Client: The target is an MPN domain-containing protein from Cyanophyceae.

Target sequence: MIQLTTSHLQIIYNHAEGAYPEECCGILLGIASGSNKECVTVITTKNVWNTEEEPTIFTNQEGSRNSRYTISPRDLMVAQKQAREESLNIIGIFHSHVDNLAVPSEFDREYAWHSYSYIIVSVYDGKSRDIRSWCLDEKYGFQEEVVQY

Starting minibinder: MLEELKKLLKELEVLVQKLKADPNNQEAFEKFAKIAIEYAEKAGVELPDKEYADKRRNVGKAKQLYKLFYEDIKANQ

In silico complex, binder last:
């Protein structure tokens, strides 16, 4: 399970609604103990999918930011440094699905890390409608994780 | 140390291209994992999964690690 506060949820919802009709993304810092995670800090990031911020060997990727997201390596490195300074870890990633369910796609699974929780916010017509969390199992399948708040 | 890391990054680039062309190339995945771990240890870069070498990886993970190390090189120039 992953524990959030109402303040964390508000940050996530605001970022997801502000990015609509593009997917938003961001990073969760916190503490992990076994399968239990406590979020301490929500970091909002820019969705850099198919932008000049990616290395040139990735310039012909399919899909738009309406259905794809990428967190820049720079933003990830900054988050790692912040986590170390605060005695925290990166415990997960969040992103939004535009006019779609809070259920991971095959693309989401292909880019997922086992140690991270993947929070998905479903946004319809610029309004947050659902929030769910997912973790990869041993067979590279997403299993739903309880969000506690 | 920077020249050693640049050599490792060049090897990883070749392997990413191989994996993009053939996502089922297990030999390329294993070699990528070994070089990525060597890079991370030498550079002090944190890997998202601690057990990256012990599990089969997909092209998405390989692309993400390459991008991370590419940014690390850029930041140290």
């Amino acid at each position: 399970m992953i524990q959030l506060t109402t303040s964390h949820l508000q940050i996530i919802y605001n970022h997801a609604e502000g990015a609509y009709p593009e997917e938003c993304c961001g990073i969760l810092l916190g503490i992990a103990s076994g399968s239990n995670k406590e979020c301490v800090t929500v970091i909002t990031t820019k969705n850099v999918w198919n932008t000049e911020e990616e290395p040139t060997i990735f310039t012909n990727q399919e899909g738009s930011r309406n259905s794809r997201y990428t967190i820049s390596p720079r933003d990830l490195m900054v988050a790692q440094k912040q986590a170390r300074e605060e005695s925290l870890n990166i415990i997960g990633i969040f992103h939004s699905h535009v006019d779609n369910l809070a259920v991971p796609s095959e693309f989401d699974r292909e880019y997922a890390w086992h140690s991270y929780s993947y929070i998905i916010v479903s946004v319809y017509d610029g309004k947050s409608r659902d929030i769910r969390s997912w973790c990869l199992d041993e067979k590279y399948g997403f299993q739903e994780e309880v969000v506690q708040y | 140390m920077l020249e050693e890391l640049k050599k490792l990054l060049k090897e990883l680039e070749v392997l990413v291209q191989k994996l993009k062309a053939d996502p089922n190339n297990q030999e390329a995945f294993e070699k990528f994992a070994k070089i990525a771990i060597e890079y991370a240890e030498k550079a002090g870069v944190e890997l998202p999964d601690k057990e990256y070498a012990d599990k089969r990886r997909n092209v998405g993970k390989a692309k993400q690690l390459y991008k991370l190390f590419y940014e690390d090189i850029k930041a140290n120039q």

Consultant: Every structure here, and every gain, loss or lack of change, is computed rather than measured.

Client: What does K63E/Q64Y/L68F, in the binder's third helix, do?

Consultant: Predicted affinity increases. Q64 hydrogen-bonded to target Y111 and W113. Y64 instead bonds to the backbone of target I71 and S72 and packs against both, plus P73, L76 and W113. F68 adds target L76 to the old M77 contact, while position 63 moves from target F58 to I57. The pose shifts, costing binder V16 and K20 their contacts. The rings plausibly cover this largely nonpolar patch better, though no swap can take sole credit. This becomes the template.

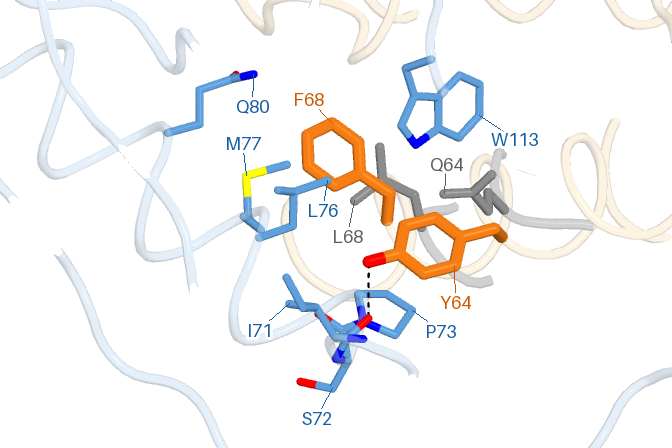
Q64Y/L68F near target I71, S72, P73, L76, M77 and W113, with old side chains gray, new ones orange and target residues blue. Throughout, dashed lines are the polar contacts of just the one model drawn; a bond that most other predictions lack is treated as absent in the text.

Client: What about P48F/K61F, in the binder's long loop and third helix?

Consultant: Predicted affinity decreases sharply. F48 touches the same target residues as the proline, L76 and W113. F61 still lies against target Y111 and W113 but loses the lysine's hydrogen bond to the A112 backbone. That lost bond, or a floppier loop without proline, may be responsible.

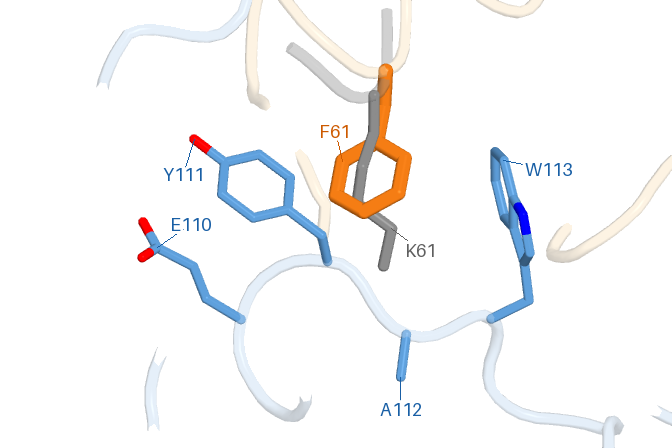
K61F beside target Y111, A112 and W113.

Client: And G60K/F68W, both in the third helix?

Consultant: The pair is computed to be strongly unfavorable. K60 rests on target Y111, which the glycine only grazed, and W68 adds target P73 and Q80 to L76 and M77. Binder Y64, however, stops packing on target S72. The added bulk may disturb the fit, but the contacts don't explain so large a loss.

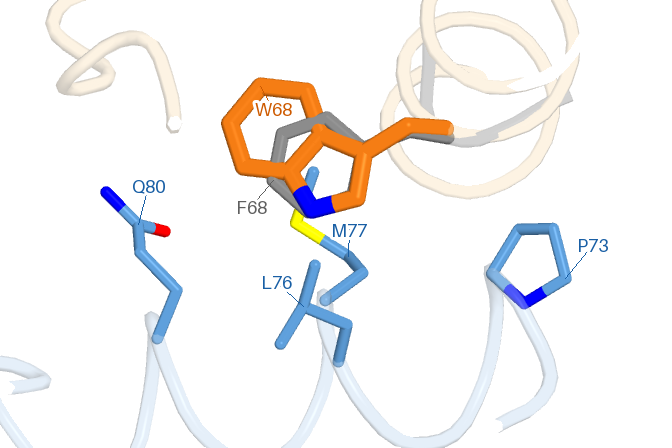
F68W among target P73, L76, M77 and Q80.

Client: How does Y64E/K67R fare?

Consultant: It is predicted to be highly deleterious. E64 loses both of the tyrosine's backbone hydrogen bonds and only brushes target P73, L76 and W113. R67 stays on target P73 but gives up the salt bridge to E54. A short, charged side chain is probably a poor substitute for a ring on this surface.

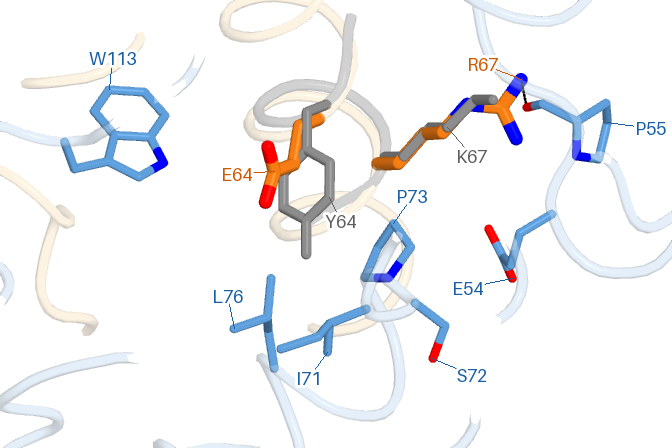
Y64E/K67R with target E54, I71, S72, P73, L76 and W113.

Client: What happens with D72L/A75F, near the end of that helix?

Consultant: Predicted affinity decreases. F75 packs against target M77 and K81, where the alanine hardly reached K81. L72 keeps the M77 contact but cannot form the aspartate's salt bridge with K81, and binder V45 leaves M77. The new packing apparently fails to repay those losses.

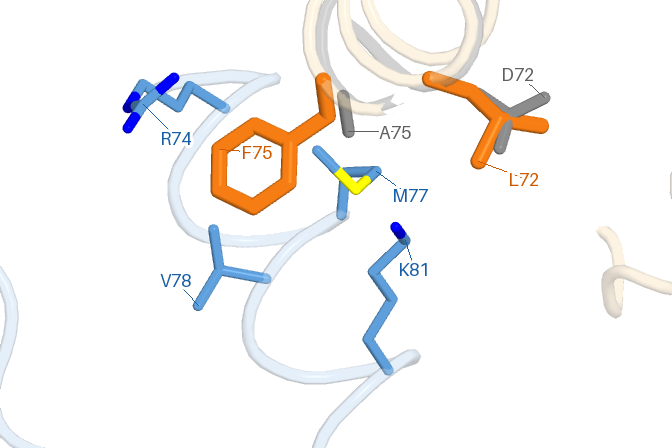
D72L/A75F near target M77 and K81.

Client: And E46G/K67I?

Consultant: This design is computed to be very unfavorable. Binder position 46, in the loop, bonds to target Q80 through its backbone, so glycine preserves that link. I67 adds target P55 to its P73 contact but loses the E54 salt bridge. The missing charge pair or a looser loop could account for the drop.

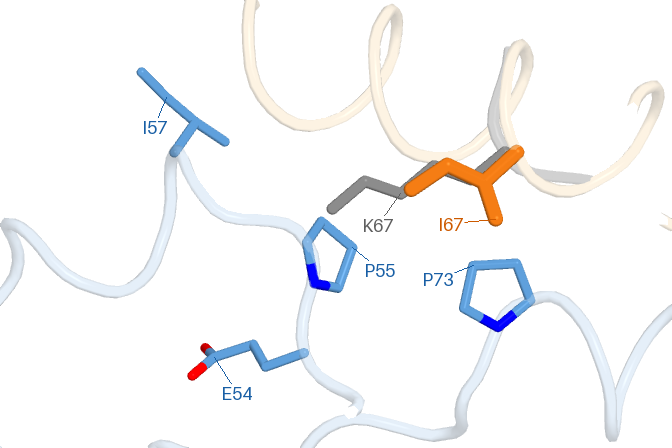
K67I beside target E54, P55 and P73.

Client: What comes of G44Y/P48L in the loop?

Consultant: Predicted affinity falls steeply, and the binder has no reliable placement. In the template, G44 makes a backbone hydrogen bond to target R84, and P48 sits on target L76 and W113. Glycine allows unusual backbone angles and proline restricts them, so replacing both may reshape the loop.

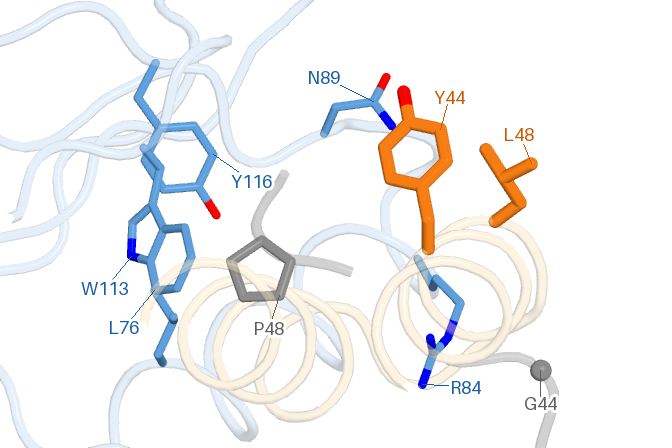
G44Y/P48L laid onto the template's pose, with target L76, R84, W113 and Y116.

Client: What is the effect of Y64A/F68L?

Consultant: A large decrease in predicted affinity. A64 makes no lasting contact, giving up everything the tyrosine did. L68 still touches target L76 and M77 and adds Q80, while binder D72 loses its salt bridge to target K81. Since position 68 keeps its partners, the vacancy at 64 is the likelier cause.

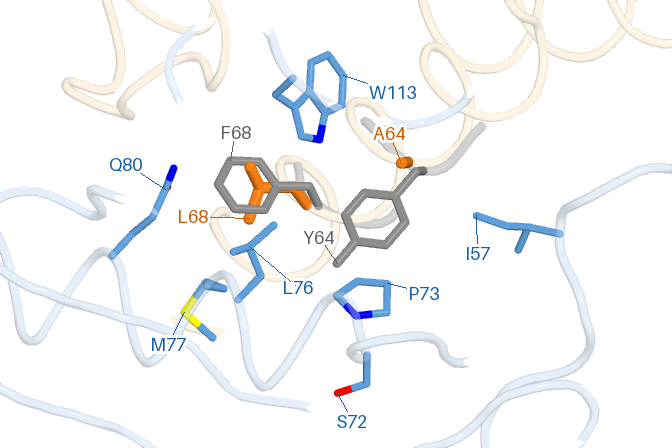
Y64A/F68L near target S72, P73, L76, M77 and W113.

Client: How about N58M/D72W?

Consultant: Together they are predicted to be strongly deleterious. M58, in the loop, lies on target Y111 just as the asparagine did. W72 scarcely reaches target M77 and forfeits the K81 salt bridge. This again suggests that a small acid suits position 72 better than a hydrophobic group.

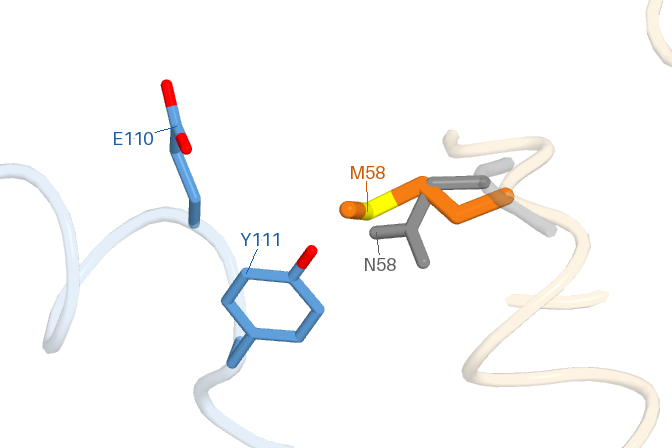
N58M next to target E110 and Y111.

Client: Where does P48W/K61L/E71Q land?

Consultant: Far below the template in predicted affinity. W48 gains packing on target Y116 and a backbone bond to S115, but neighboring binder D49 lets go of target H114. L61 keeps only target Y111, losing W113 and the A112 hydrogen bond, and Q71 retains target R74 and M77 but not P73. The gains at 48 seem outweighed by the losses elsewhere.

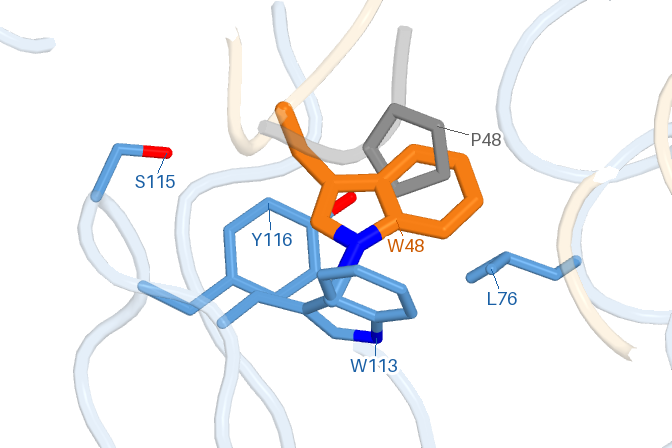
P48W with target L76, W113, S115 and Y116.

Client: And V45T/D49E/D72P?

Consultant: The combination is computed to be highly unfavorable. In the loop, E49 reproduces the aspartate's contacts with target W113 and H114, but the more polar T45 loses the valine's hold on target M77. P72 removes the K81 salt bridge and may also distort the binder's helix, since proline lacks a backbone NH.

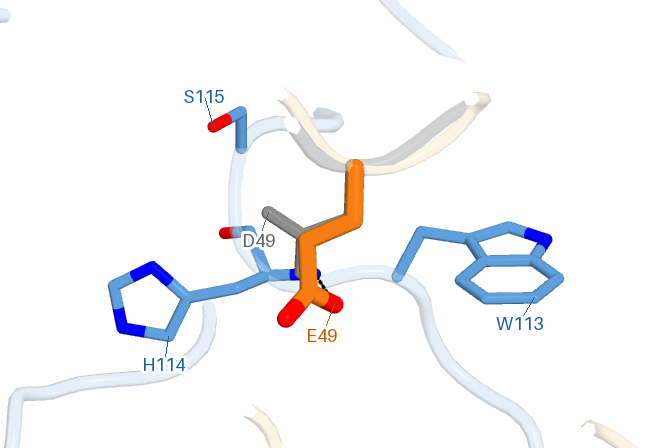
D49E beside target W113, H114 and S115.

Client: What does V45A/R56Y/E71M give?

Consultant: Predicted affinity decreases greatly. A45 no longer reaches target M77. Y56, in the loop, moves from target Y140 to W113, shedding both a backbone hydrogen bond and a like-charge approach to target R109. M71 keeps target R74 and M77 but loses P73. Thinner packing around M77 and P73 may contribute.

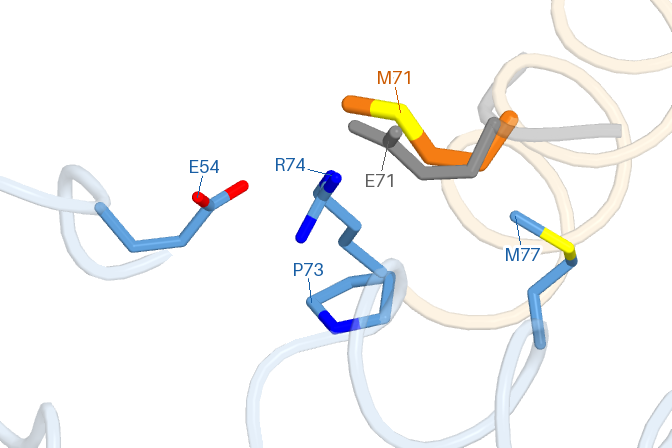
E71M near target P73, R74 and M77.

Client: What about Y64V/E71Y?

Consultant: It is predicted to be severely deleterious, with no dependable pose to inspect. Valine lacks the reach and the hydroxyl with which Y64 engages target I71 and S72, and tyrosine at 71 removes an acid beside target R74. Either could matter.

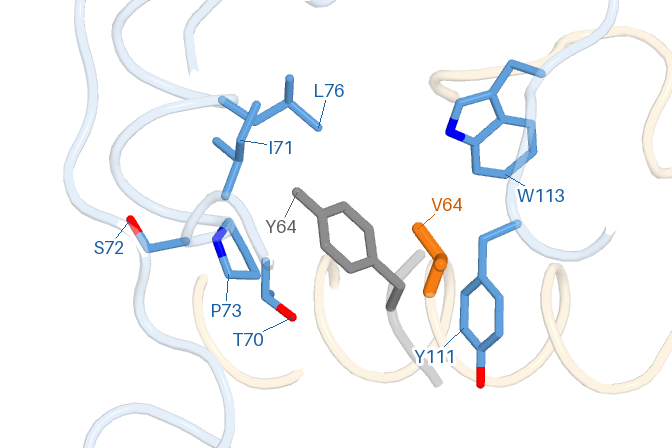
Y64V with target I71, S72, P73, L76 and W113.

Client: How does E46I/A75L do?

Consultant: It is predicted to be beneficial. I46 keeps the backbone bond to target Q80, and L75 packs on target K81, which the alanine only skimmed. Binder P48 gains target S115 and Y116, and binder K20 bonds to target T56. Branched isoleucine may steady the loop, while leucine can lie along the lysine's hydrocarbon stem with the D72 salt bridge intact. Their shares can't be separated, and both enter the template.

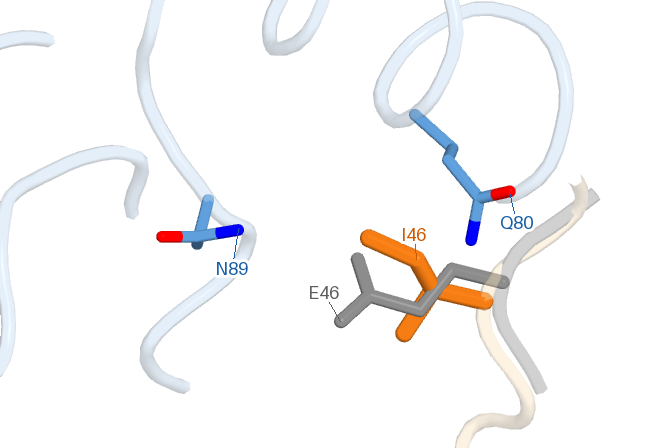
E46I near target Q80 and N89.

Client: And E51T/A53N/N76R?

Consultant: That design is predicted to be neutral. Binder loop positions 51 and 53 make no persistent target contact before or after. R76, at the end of the third helix, brings a positive charge near target K81, and binder I46 picks up packing on target Q80, with no clear net effect. The template stays.

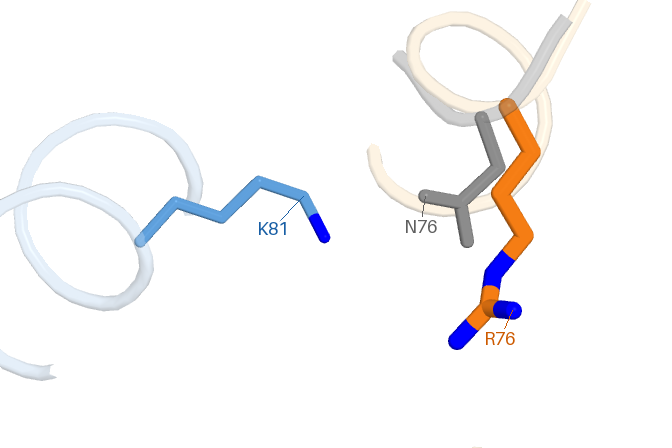
N76R beside target K81.

Client: What follows from R56L/F68Y/E71V?

Consultant: Predicted affinity drops sharply, and no trustworthy pose emerges. In the template, R56 lies on target Y140, F68 on L76 and M77, and E71 forms a salt bridge with target R74. Valine cannot keep that bridge, and a hydroxyl at 68 may sit badly against nonpolar neighbors, but the cause is uncertain.

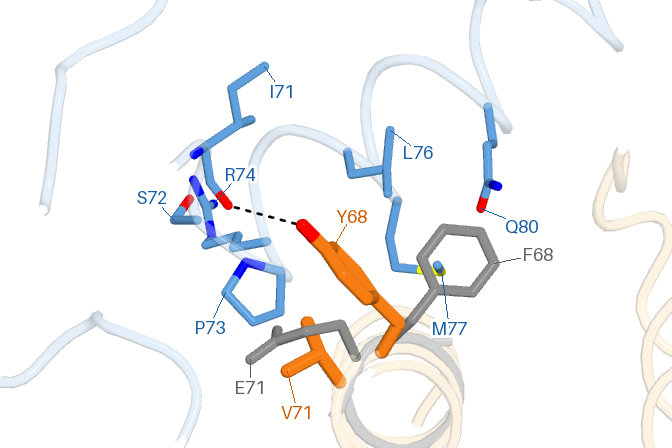
F68Y/E71V among target P73, R74, L76 and M77.

Client: And A33G/A62N, in the second and third helices?

Consultant: These are computed to be strongly unfavorable, leaving the binding position unresolved. Neither alanine has a stable target contact, so the interface offers no explanation. Glycine and asparagine both favor helices less than alanine does, and may weaken the binder's own fold.

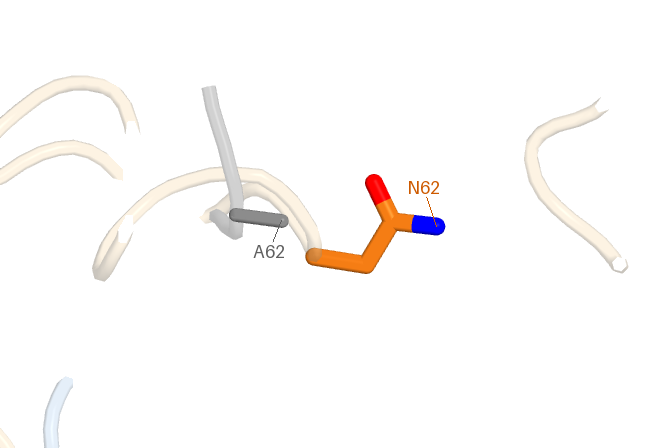
A62N laid onto the template's pose, with no target residue close enough to draw.

Client: Which design is best overall?

Consultant: The one carrying E46I/K63E/Q64Y/L68F/A75L. Its predicted affinity is far above the starting design's, and its interface is modelled with confidence.

Final sequence: MLEELKKLLKELEVLVQKLKADPNNQEAFEKFAKIAIEYAEKAGVILPDKEYADKRRNVGKAEYLYKFFYEDIKLNQ

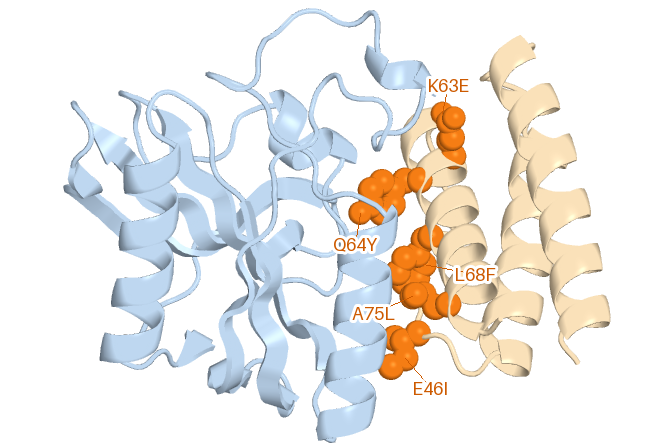
The whole final complex, with the target pale blue, the binder pale orange and side chains that differ from the start as orange spheres.

Client: So what does this target want from a binder?

Consultant: The predictions favor aromatic packing on the patch formed by target P73, L76, M77 and W113. Binder Y64 covers much of it while bonding to the backbone of target I71 and S72, and F68 covers L76 and M77. Binder V45 and L75 extend the nonpolar contact to target M77 and K81.

Around that center they favor polar partners: binder E63 for target T56, K67 for E54, E71 for R74, D72 for K81, and K61 for the A112 backbone. In the binder's loop, they favor G44 and I46, whose backbones bond to target R84 and Q80, and P48 and D49 along target W113 to Y116.

They disfavor shrinking Y64, changing F68, trading those charged side chains for hydrophobic ones, replacing the loop's G44 or P48, and weakening the helices even away from the target. Extra contacts alone do not ensure higher predicted affinity. Because every design combines swaps, each single-position preference remains an inference.